# Redesigning a nanobody against a Prolixibacteraceae Fe-S oxidoreductase

The target is an Fe-S oxidoreductase from Prolixibacteraceae: MIKKIKRVQKVLKAAALHSEEFRKASQMECPAGCSLCCLKKDIYASPLEFLPLAYHLHQTDKADAFYDELELRAENTICGIFTPLSLDGWGCTEYEYRGLICRLFGHSTTSDKMHQKRMVTCKTLKETPAYQELKPAQLLQAPPFQDYYMQLAAIDFQLANESLPINQAIKRAIELVSTYYSYRGTKKPA

The starting nanobody, numbered sequentially along its chain, is: EVQLVESGGGLVQPGGSLTLSCAASGFTVSDSSVAWYRQAPGKKRELVAGIGRFGKIVYMDSVKGRFTISRDNAKNSVYLQMNSLRAEDTAVYYCARFFLRPEGGYTLTPSWGQGTLVTVSS

Backbone model:
């Protein structure tokens, strides 16, 4: 369990650094306080990319309460770790443990069916001058979406290949961690 | 338009070697993520090895040190050198790349070749 979590964390860190490098180089900047991507109801993710979050919740005795909260939500709703922080803000309550999709969205590339390179990004960023002035050579420097998910698949193919609504992916990760520690005789109520 | 053609499969003894080839058309392997997958009878497909746009290489744990993925950009091809083959490596091997579907969420969709059979048997 711990070795797998550390391998996942390494992939997440690499993706975040690559996205940050591209954000700086391209100057595709999110507006201050923007949370539009966290408000999307149709985000899909792998349980594998949330194993670090699930482990953190387990180690801080918050896993059962968080799991129960997610059970009350509709299947396709906003990410359960997003919350309003104040009148002037919002945020991911577990920003350090956000998934791979959270780190790649905005500043990554993919190929479409016709092999055309496209940004995996939002309407807000597409409307910036920096995006509209983006040259093809710059686009190739963005983090490749597929490469990072391929790195997850090398860690655990079955989990990486599970594409679930984001809150279902988080719940699945919590279940996997809880089952592992329950098998070791460390028991907590489900 | 996008095609992946696998070749090089066959029958080998345990401890033997094979080289699989994946010839690509309709896209450029040098700027794409390409991977080898395998499917044993009665099992799900699993990732074996992959090579990404910036040359990042990944292997599943059970093949690390025995298999080598490589890319020849001039031939627009990807290769899998398989050494120290074991009975558990018996499978149909597929070359794949992934693309994002235009509708729905951010779901990667595989584009598969037809596969090439590798049998490791005494």
């Amino acid at each position: 369990m711990i070795k797998k979590i550390k391998r996942v964390q390494k992939v997440l860190k690499a993706a975040a650094l690559h996205s940050e490098e591209f954000r700086k180089a391209s100057q595709m900047e999110c507006p201050a306080g923007c949370s539009l991507c966290c408000l999307k109801k149709d985000i899909y993710a792998s349980p594998l990319e949330f194993l670090p979050l699930a482990y953190h919740l387990h180690q801080t005795d918050k896993a059962d309460a968080f799991y129960d909260e997610l059970e009350l939500r509709a299947e396709n709703t906003i990410c359960g770790i997003f919350t309003p922080l104040s009148l002037d803000g919002w945020g991911c309550t577990e920003y350090e443990y956000r998934g791979l999709i959270c780190r790649l969205f905005g500043h990554s590339t993919t190929s479409d069916k016709m092999h055309q390179k496209r940004m995996v990004t939002c309407k807000t960023l597409k409307e910036t001058p920096a995006y509209q002035e983006l040259k093809p050579a710059q686009l190739l420097q963005a983090p490749p979406f597929q490469d990072y998910y391929m790195q997850l698949a090398a860690i655990d193919f079955q989990l990486a290949n599970e594409s679930l609504p984001i809150n279902q992916a988080i719940k699945r990760a919590i279940e996997l961690v809880s089952t592992y520690y329950s098998y070791r005789g460390t028991k907590k109520p489900a | 338009e996008v095609q992946l053609v696998e070749s090089g499969g066959g029958l080998v003894q345990p401890g033997g070697s094979l080289t699989l080839s994946c010839a690509a058309s309709g896209f450029t392997v040098s700027d794409s993520s390409v991977a080898w997958y395998r499917q044993a009878p009665g099992k799900k497909r699993e990732l074996v090895a992959g090579i990404g746009r910036f040359g990042k290489i990944v292997y599943m744990d059970s093949v690390k040190g025995r298999f080598t993925i490589s890319r020849d950009n001039a031939k627009n091809s990807v290769y899998l050198q398989m050494n120290s083959l074991r009975a558990e490596d018996t499978a149909v091997y597929y070359c794949a790349r992934f693309f994002l579907r235009p509708e729905g969420g951010y779901t990667l969709t595989p584009s598969w070749g037809q596969g090439t059979l590798v049998t490791v048997s005494s």

All structures and binding outcomes here are computed predictions, and none has been measured.

## G104R

G104, in the binder's CDR3 loop, has no consistent contact with the target. The G104R variant is predicted to bind more strongly, and it becomes the parent sequence on which further replacements are made.

The arginine only grazes target Y44, which does little to explain the gain. Contacts also shift elsewhere: binder S32 gains a hydrogen bond to target K117, and binder V2 takes over from F27 against target H115.

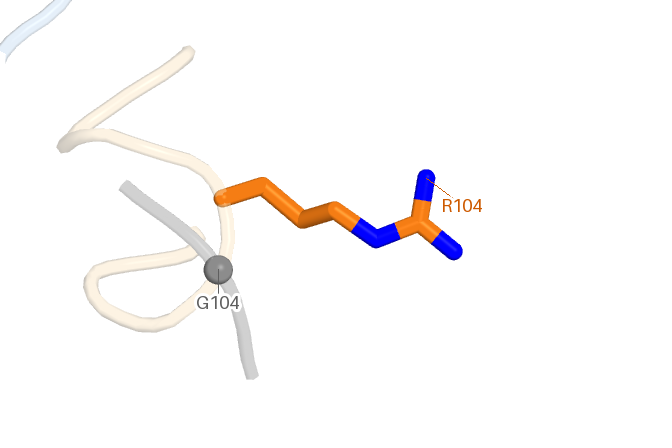
G104R is shown with the old residue in gray and the new in orange, while target residues, blue in close-ups, are too distant to appear. In every panel, a dashed line is a polar contact in that particular model; a bond that most other predictions lack is treated as absent in the text.

## F99N+T107F

In CDR3, F99 rests against target S111, D112 and K113, and T107 against target Y44. Placed in the parent sequence, F99N+T107F shifts predicted binding sharply for the worse and is dropped.

No reliable model of the complex emerges, and either replacement, or both together, could be responsible.

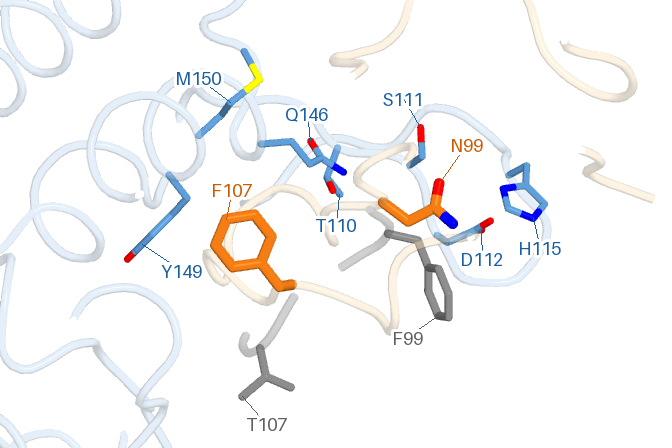
F99N+T107F is laid onto the parent's pose, near target residues including S111, D112 and Q146.

## G52L

G52 in CDR2 lies just within reach of target D147 and M150. Following G52L, the binder is expected to hold the target far less tightly, so glycine stays.

The variant cannot be placed on the target with confidence. Glycine has no side chain, and there may simply be no room here for leucine.

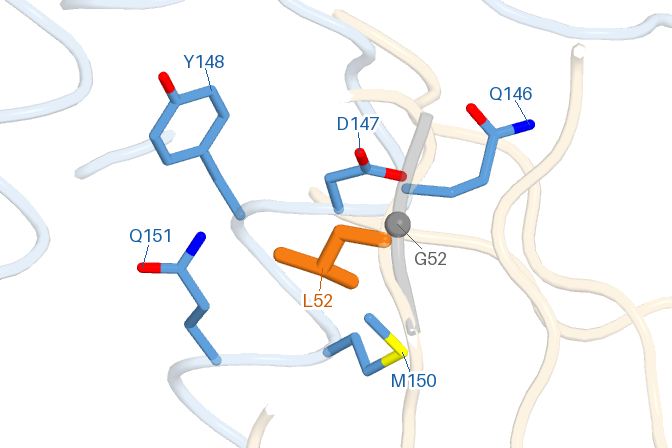
G52L is overlaid on the parent's pose beside target D147, M150 and their neighbors.

## R104K+G105N

In CDR3, R104 brushes target Y44, and G105 shares a backbone-to-backbone hydrogen bond with the same residue. The R104K+G105N variant is predicted to bind less strongly and is set aside.

Lysine finds no lasting partner, and asparagine leans on Y44 without the hydrogen bond. The bond from binder S32 to target K117 also goes. Glycine's flexibility may help shape this loop, although the two replacements cannot be separated.

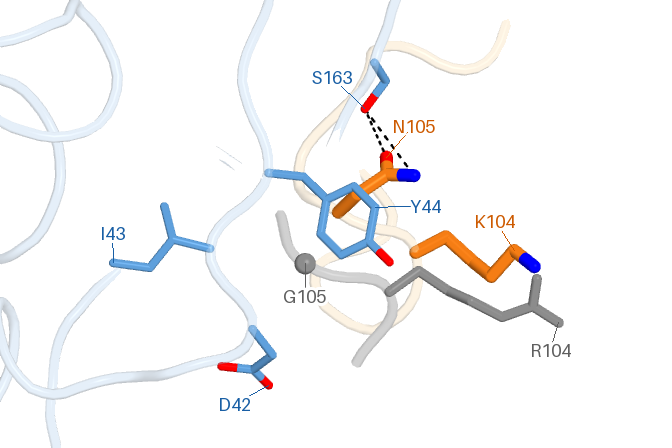
R104K+G105N is shown with target D42, I43, Y44 and S163.

## V34M+F98V

V34 in CDR1 makes slight contact with target M150, while F98 in CDR3 hydrogen-bonds through its backbone to target Q146. Added to the parent sequence, V34M+F98V shifts computed binding favorably, and both replacements are carried forward.

Binder M34 still only skims M150, but V98 now sits against it. Binder S33 and R97 gain hydrogen bonds to target Q146 and the D112 backbone, respectively, while binder D31 loses its salt bridge with target K117. The pair may let the loops settle more snugly onto the helix bearing M150, but neither earns the credit alone.

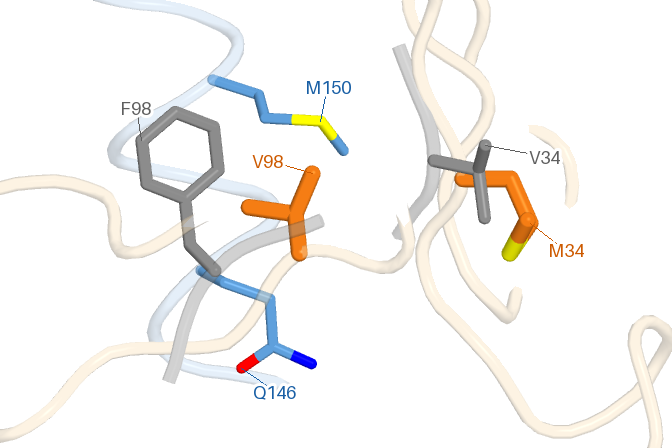
V34M+F98V is shown with target Q146 and M150.

## V58T+F99S

V58 in CDR2 nestles against target Q151 and A154, and F99 in CDR3 against target S111 and K113. Following V58T+F99S, the binder is expected to bind much less tightly, and the parent sequence stands.

There is no dependable structure to inspect. Both replacements exchange a hydrophobic side chain for a polar one, and this variant alone cannot show which matters.

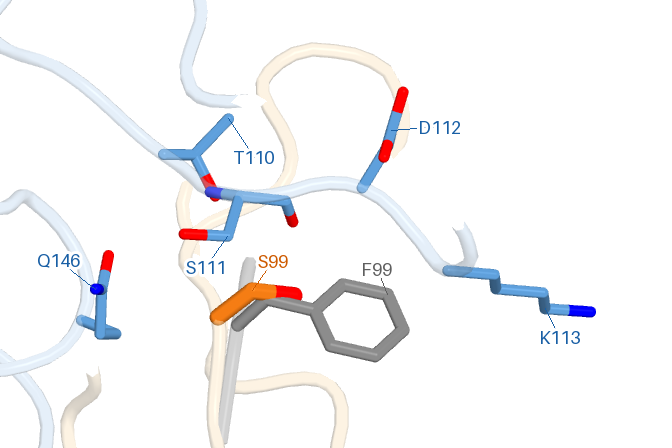
The F99S replacement from this pair is laid onto the parent's pose, with target T110 through K113 and Q146.

## F99S

Here F99S is made alone, removing the ring that meets target S111 and K113. This variant is predicted to bind more strongly and becomes the parent sequence.

Serine makes only light contact with target T110, S111 and Q146. Nearby, binder R97 gives up hydrogen bonds to the backbone of target D112 and K113 and settles against H115, so the smaller residue may allow a useful rearrangement. The result also implicates V58T in the previous loss, at least alongside S99: threonine has valine's shape, but its hydroxyl may be poorly suited to the surface around target A154.

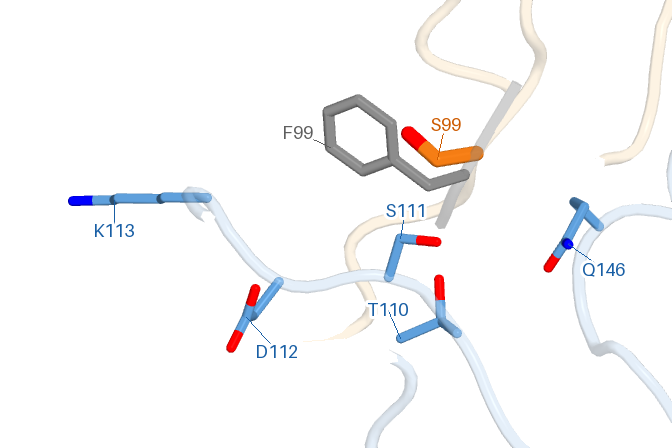
F99S is shown with target T110, S111, D112, K113 and Q146.

## R97G

R97, at the base of CDR3, both lies against target H115 and hydrogen-bonds to it. In the parent sequence, R97G causes a large unfavorable shift in modelled binding, so arginine is retained.

No convincing complex is found. Glycine presumably forfeits the side-chain contacts and may also loosen the loop.

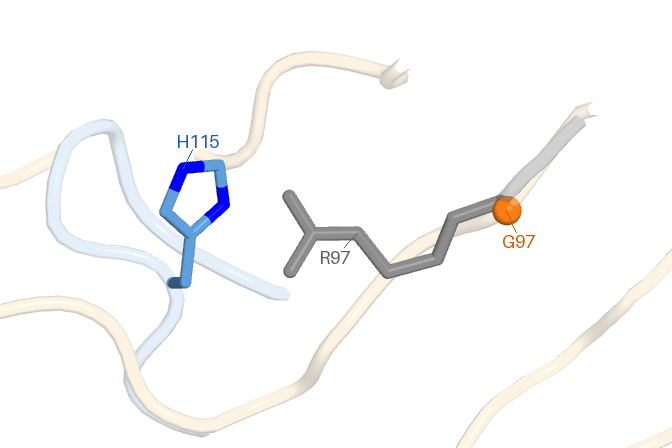
R97G is superimposed on the parent's pose next to target H115.

## V58Q+Y59L

In CDR2, V58 contacts target Q151 and A154, while Y59 just reaches A154. Following V58Q+Y59L, the binder is predicted to grip the target far less tightly, and the pair is discarded.

Its position on the target is uncertain. Another loss involving a polar residue at binder position 58 fits a preference for valine, though Y59L may contribute.

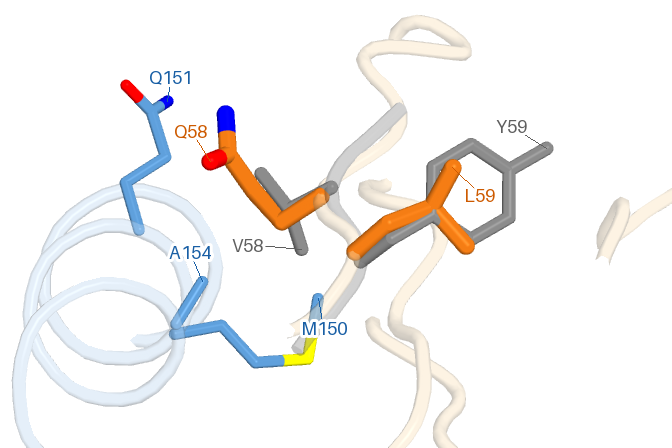
V58Q+Y59L is shown with target M150, Q151 and A154.

## Y106G

The ring of Y106 in CDR3 sits among target I101, F145 and Y149. The Y106G variant is predicted to bind about as strongly as the parent sequence, which is kept.

Glycine leaves that hydrophobic patch and only brushes target S163, while binder R53 comes close to the like charge of target K117. These contacts do not explain why so little changes, but they caution that a well-packed residue can be dispensable.

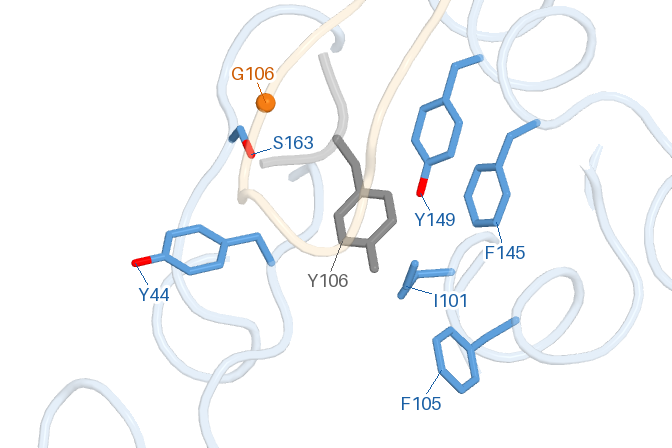
Y106G is shown among target residues including I101, F145, Y149 and S163.

## D31K

D31 in CDR1 hydrogen-bonds through its backbone to target K117. Introduced into the parent sequence, D31K shifts predicted binding steeply downward and is not adopted.

The variant has no trustworthy bound structure. Lysine could make the same backbone bond, so a likelier problem is its positive charge near target K117.

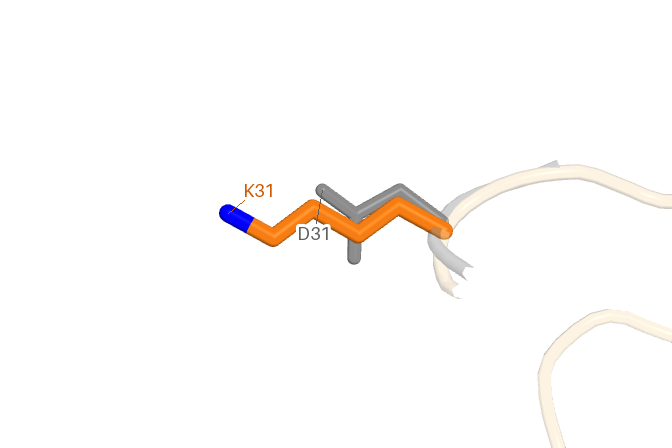
D31K is laid onto the parent's pose, with no target residue near enough to draw.

## S33D

S33 in CDR1 hydrogen-bonds to target Q146 and D147, fitting closely against the former. Following S33D, the binder is expected to bind far less tightly, so serine remains.

The prediction does not settle on a binding mode. Aspartate cannot donate a hydrogen bond as serine's hydroxyl does, and it probably repels target D147.

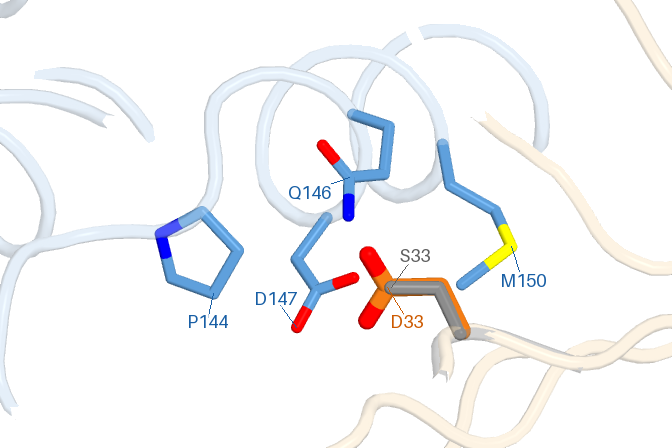
S33D is overlaid on the parent's pose with target P144, Q146, D147 and M150.

## L100H

L100 in CDR3 tucks against target F145, Q146 and Y149, and its backbone hydrogen-bonds to target T110. The L100H variant is predicted to bind much less strongly and is left behind.

Histidine keeps the backbone bond and still meets F145 and Q146, but loses Y149. Binder R53 also stops packing against target L140. This largely aromatic patch seems to suit a nonpolar leucine better than a polar ring.

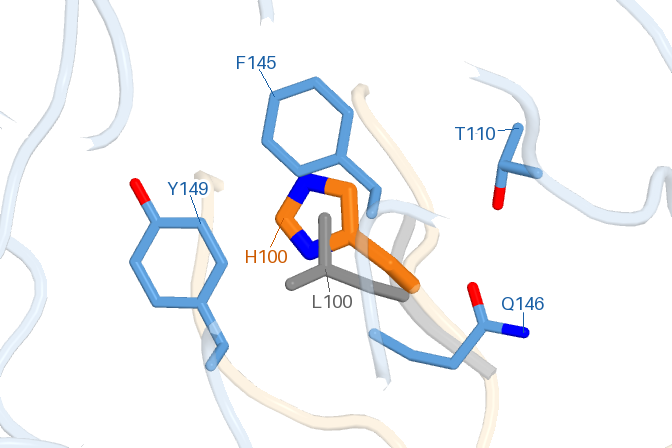
L100H is shown with target T110, F145, Q146 and Y149.

## Y59H+V98I

Y59 in CDR2 lightly touches target A154, and V98 in CDR3 presses on target M150. Placed in the parent sequence, Y59H+V98I leaves computed binding about where it was, and neither replacement is kept.

Histidine preserves the glancing contact with A154, while isoleucine lies against target Q146 instead of M150. One packing contact may simply be standing in for another.

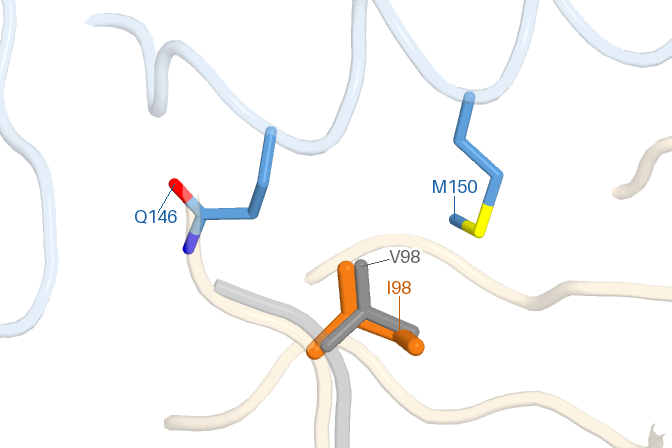
The V98I replacement from this pair is shown with target Q146 and M150.

## T107Q

T107 in CDR3 skims target N161 and S163. Following T107Q, the binder is expected to bind about as tightly as before, and the parent sequence is unchanged.

The longer glutamine hydrogen-bonds to the N161 backbone and rests on S163. The new bond may do little more than replace one with water.

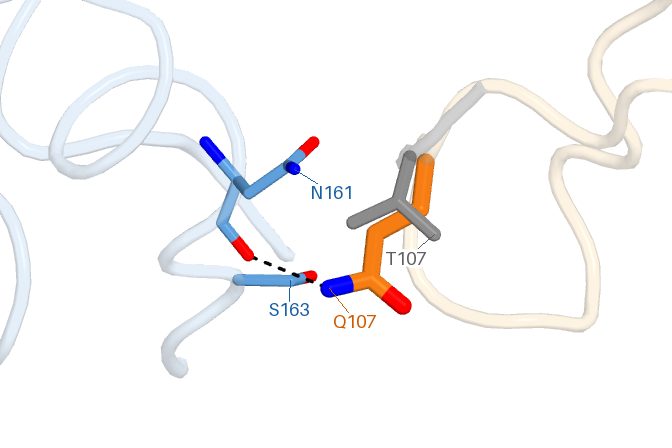
T107Q is shown with target N161 and S163.

## I51F+R53S

In CDR2, I51 has marginal contact with target M150. Binder R53 lies against target K117, L140 and P144, hydrogen-bonds to T109 and the L140 backbone, and uses its own backbone to bond with D147. The I51F+R53S variant is predicted to bind far less strongly and is dropped.

No reliable arrangement of the two proteins emerges. Serine is probably too short to maintain arginine's network, but the bulkier phenylalanine could also disturb the loop.

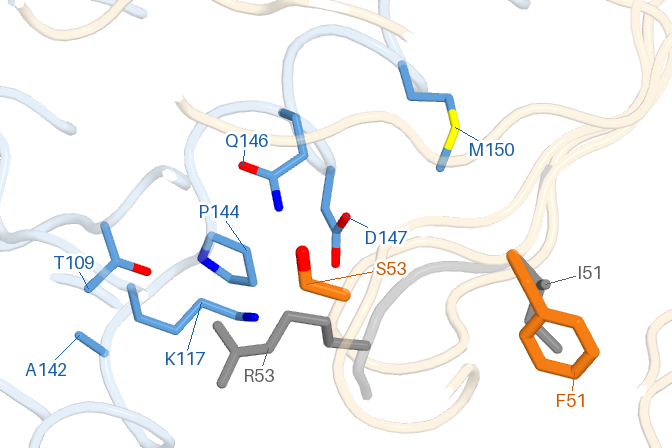
I51F+R53S is laid onto the parent's pose, near target residues including T109, K117, P144 and D147.

## L108Y

L108 in CDR3 fits against target Q146, Y149 and M150. In the parent sequence, L108Y shifts predicted binding heavily for the worse, so leucine stays.

The complex cannot be modelled with confidence. Tyrosine's larger, rigid ring and polar tip may not fit against this face of the helix.

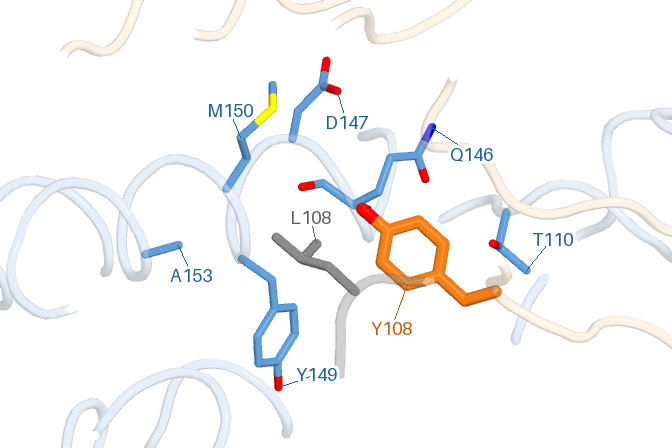
L108Y is superimposed on the parent's pose beside target Q146, Y149, M150 and nearby residues.

## The design with V34M+F98V+F99S+G104R

The best design overall carries these four replacements and is predicted to bind far better than the starting nanobody, with a confidently modelled interface.

Its sequence is: EVQLVESGGGLVQPGGSLTLSCAASGFTVSDSSMAWYRQAPGKKRELVAGIGRFGKIVYMDSVKGRFTISRDNAKNSVYLQMNSLRAEDTAVYYCARVSLRPERGYTLTPSWGQGTLVTVSS

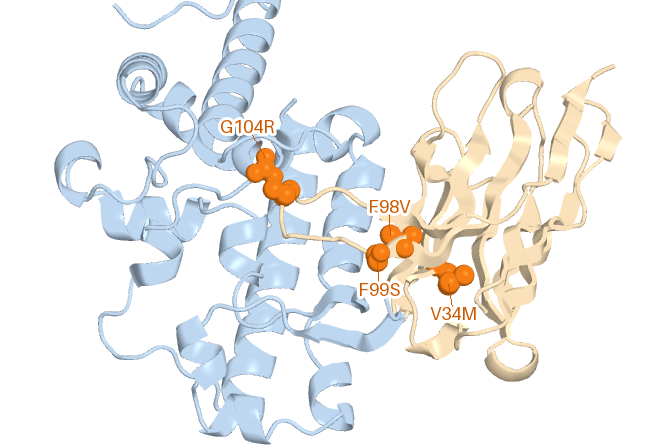
The whole complex shows the target in pale blue and the binder in pale orange, with the side chains from V34M+F98V+F99S+G104R as orange spheres.

## What this target wants from a binder

The predictions favor moderately sized nonpolar side chains along the target's helical surface from F145 to A154. Binder L100 and L108 have the most direct support, with V58 implicated by paired replacements. Valine at binder position 98 is favored together with M34, and isoleucine there is tolerated alongside Y59H. Binder Y37, E46 and L47 cover target F157, F54 meets target P144, and D61 pairs with target R7, but these positions are untested.

Around that core, the models favor specific polar partners: a small hydrogen-bond donor at binder position 33 for target Q146 and D147, arginine at 97 for target H115, and probably arginine at 53 for target T109 and L140. They also prefer glycine over leucine at binder position 52, serine over phenylalanine at 99, and arginine over glycine at 104, the last for unclear reasons.

The predictions argue against negative charge facing target D147, positive charge at binder position 31, extra bulk at 52 or 108, and polar replacements at 100 and probably 58. Removing the ring at binder position 106 or adding a hydrogen bond at 107 changes little, so the location and chemistry of a contact appear to matter more than simply having more contacts.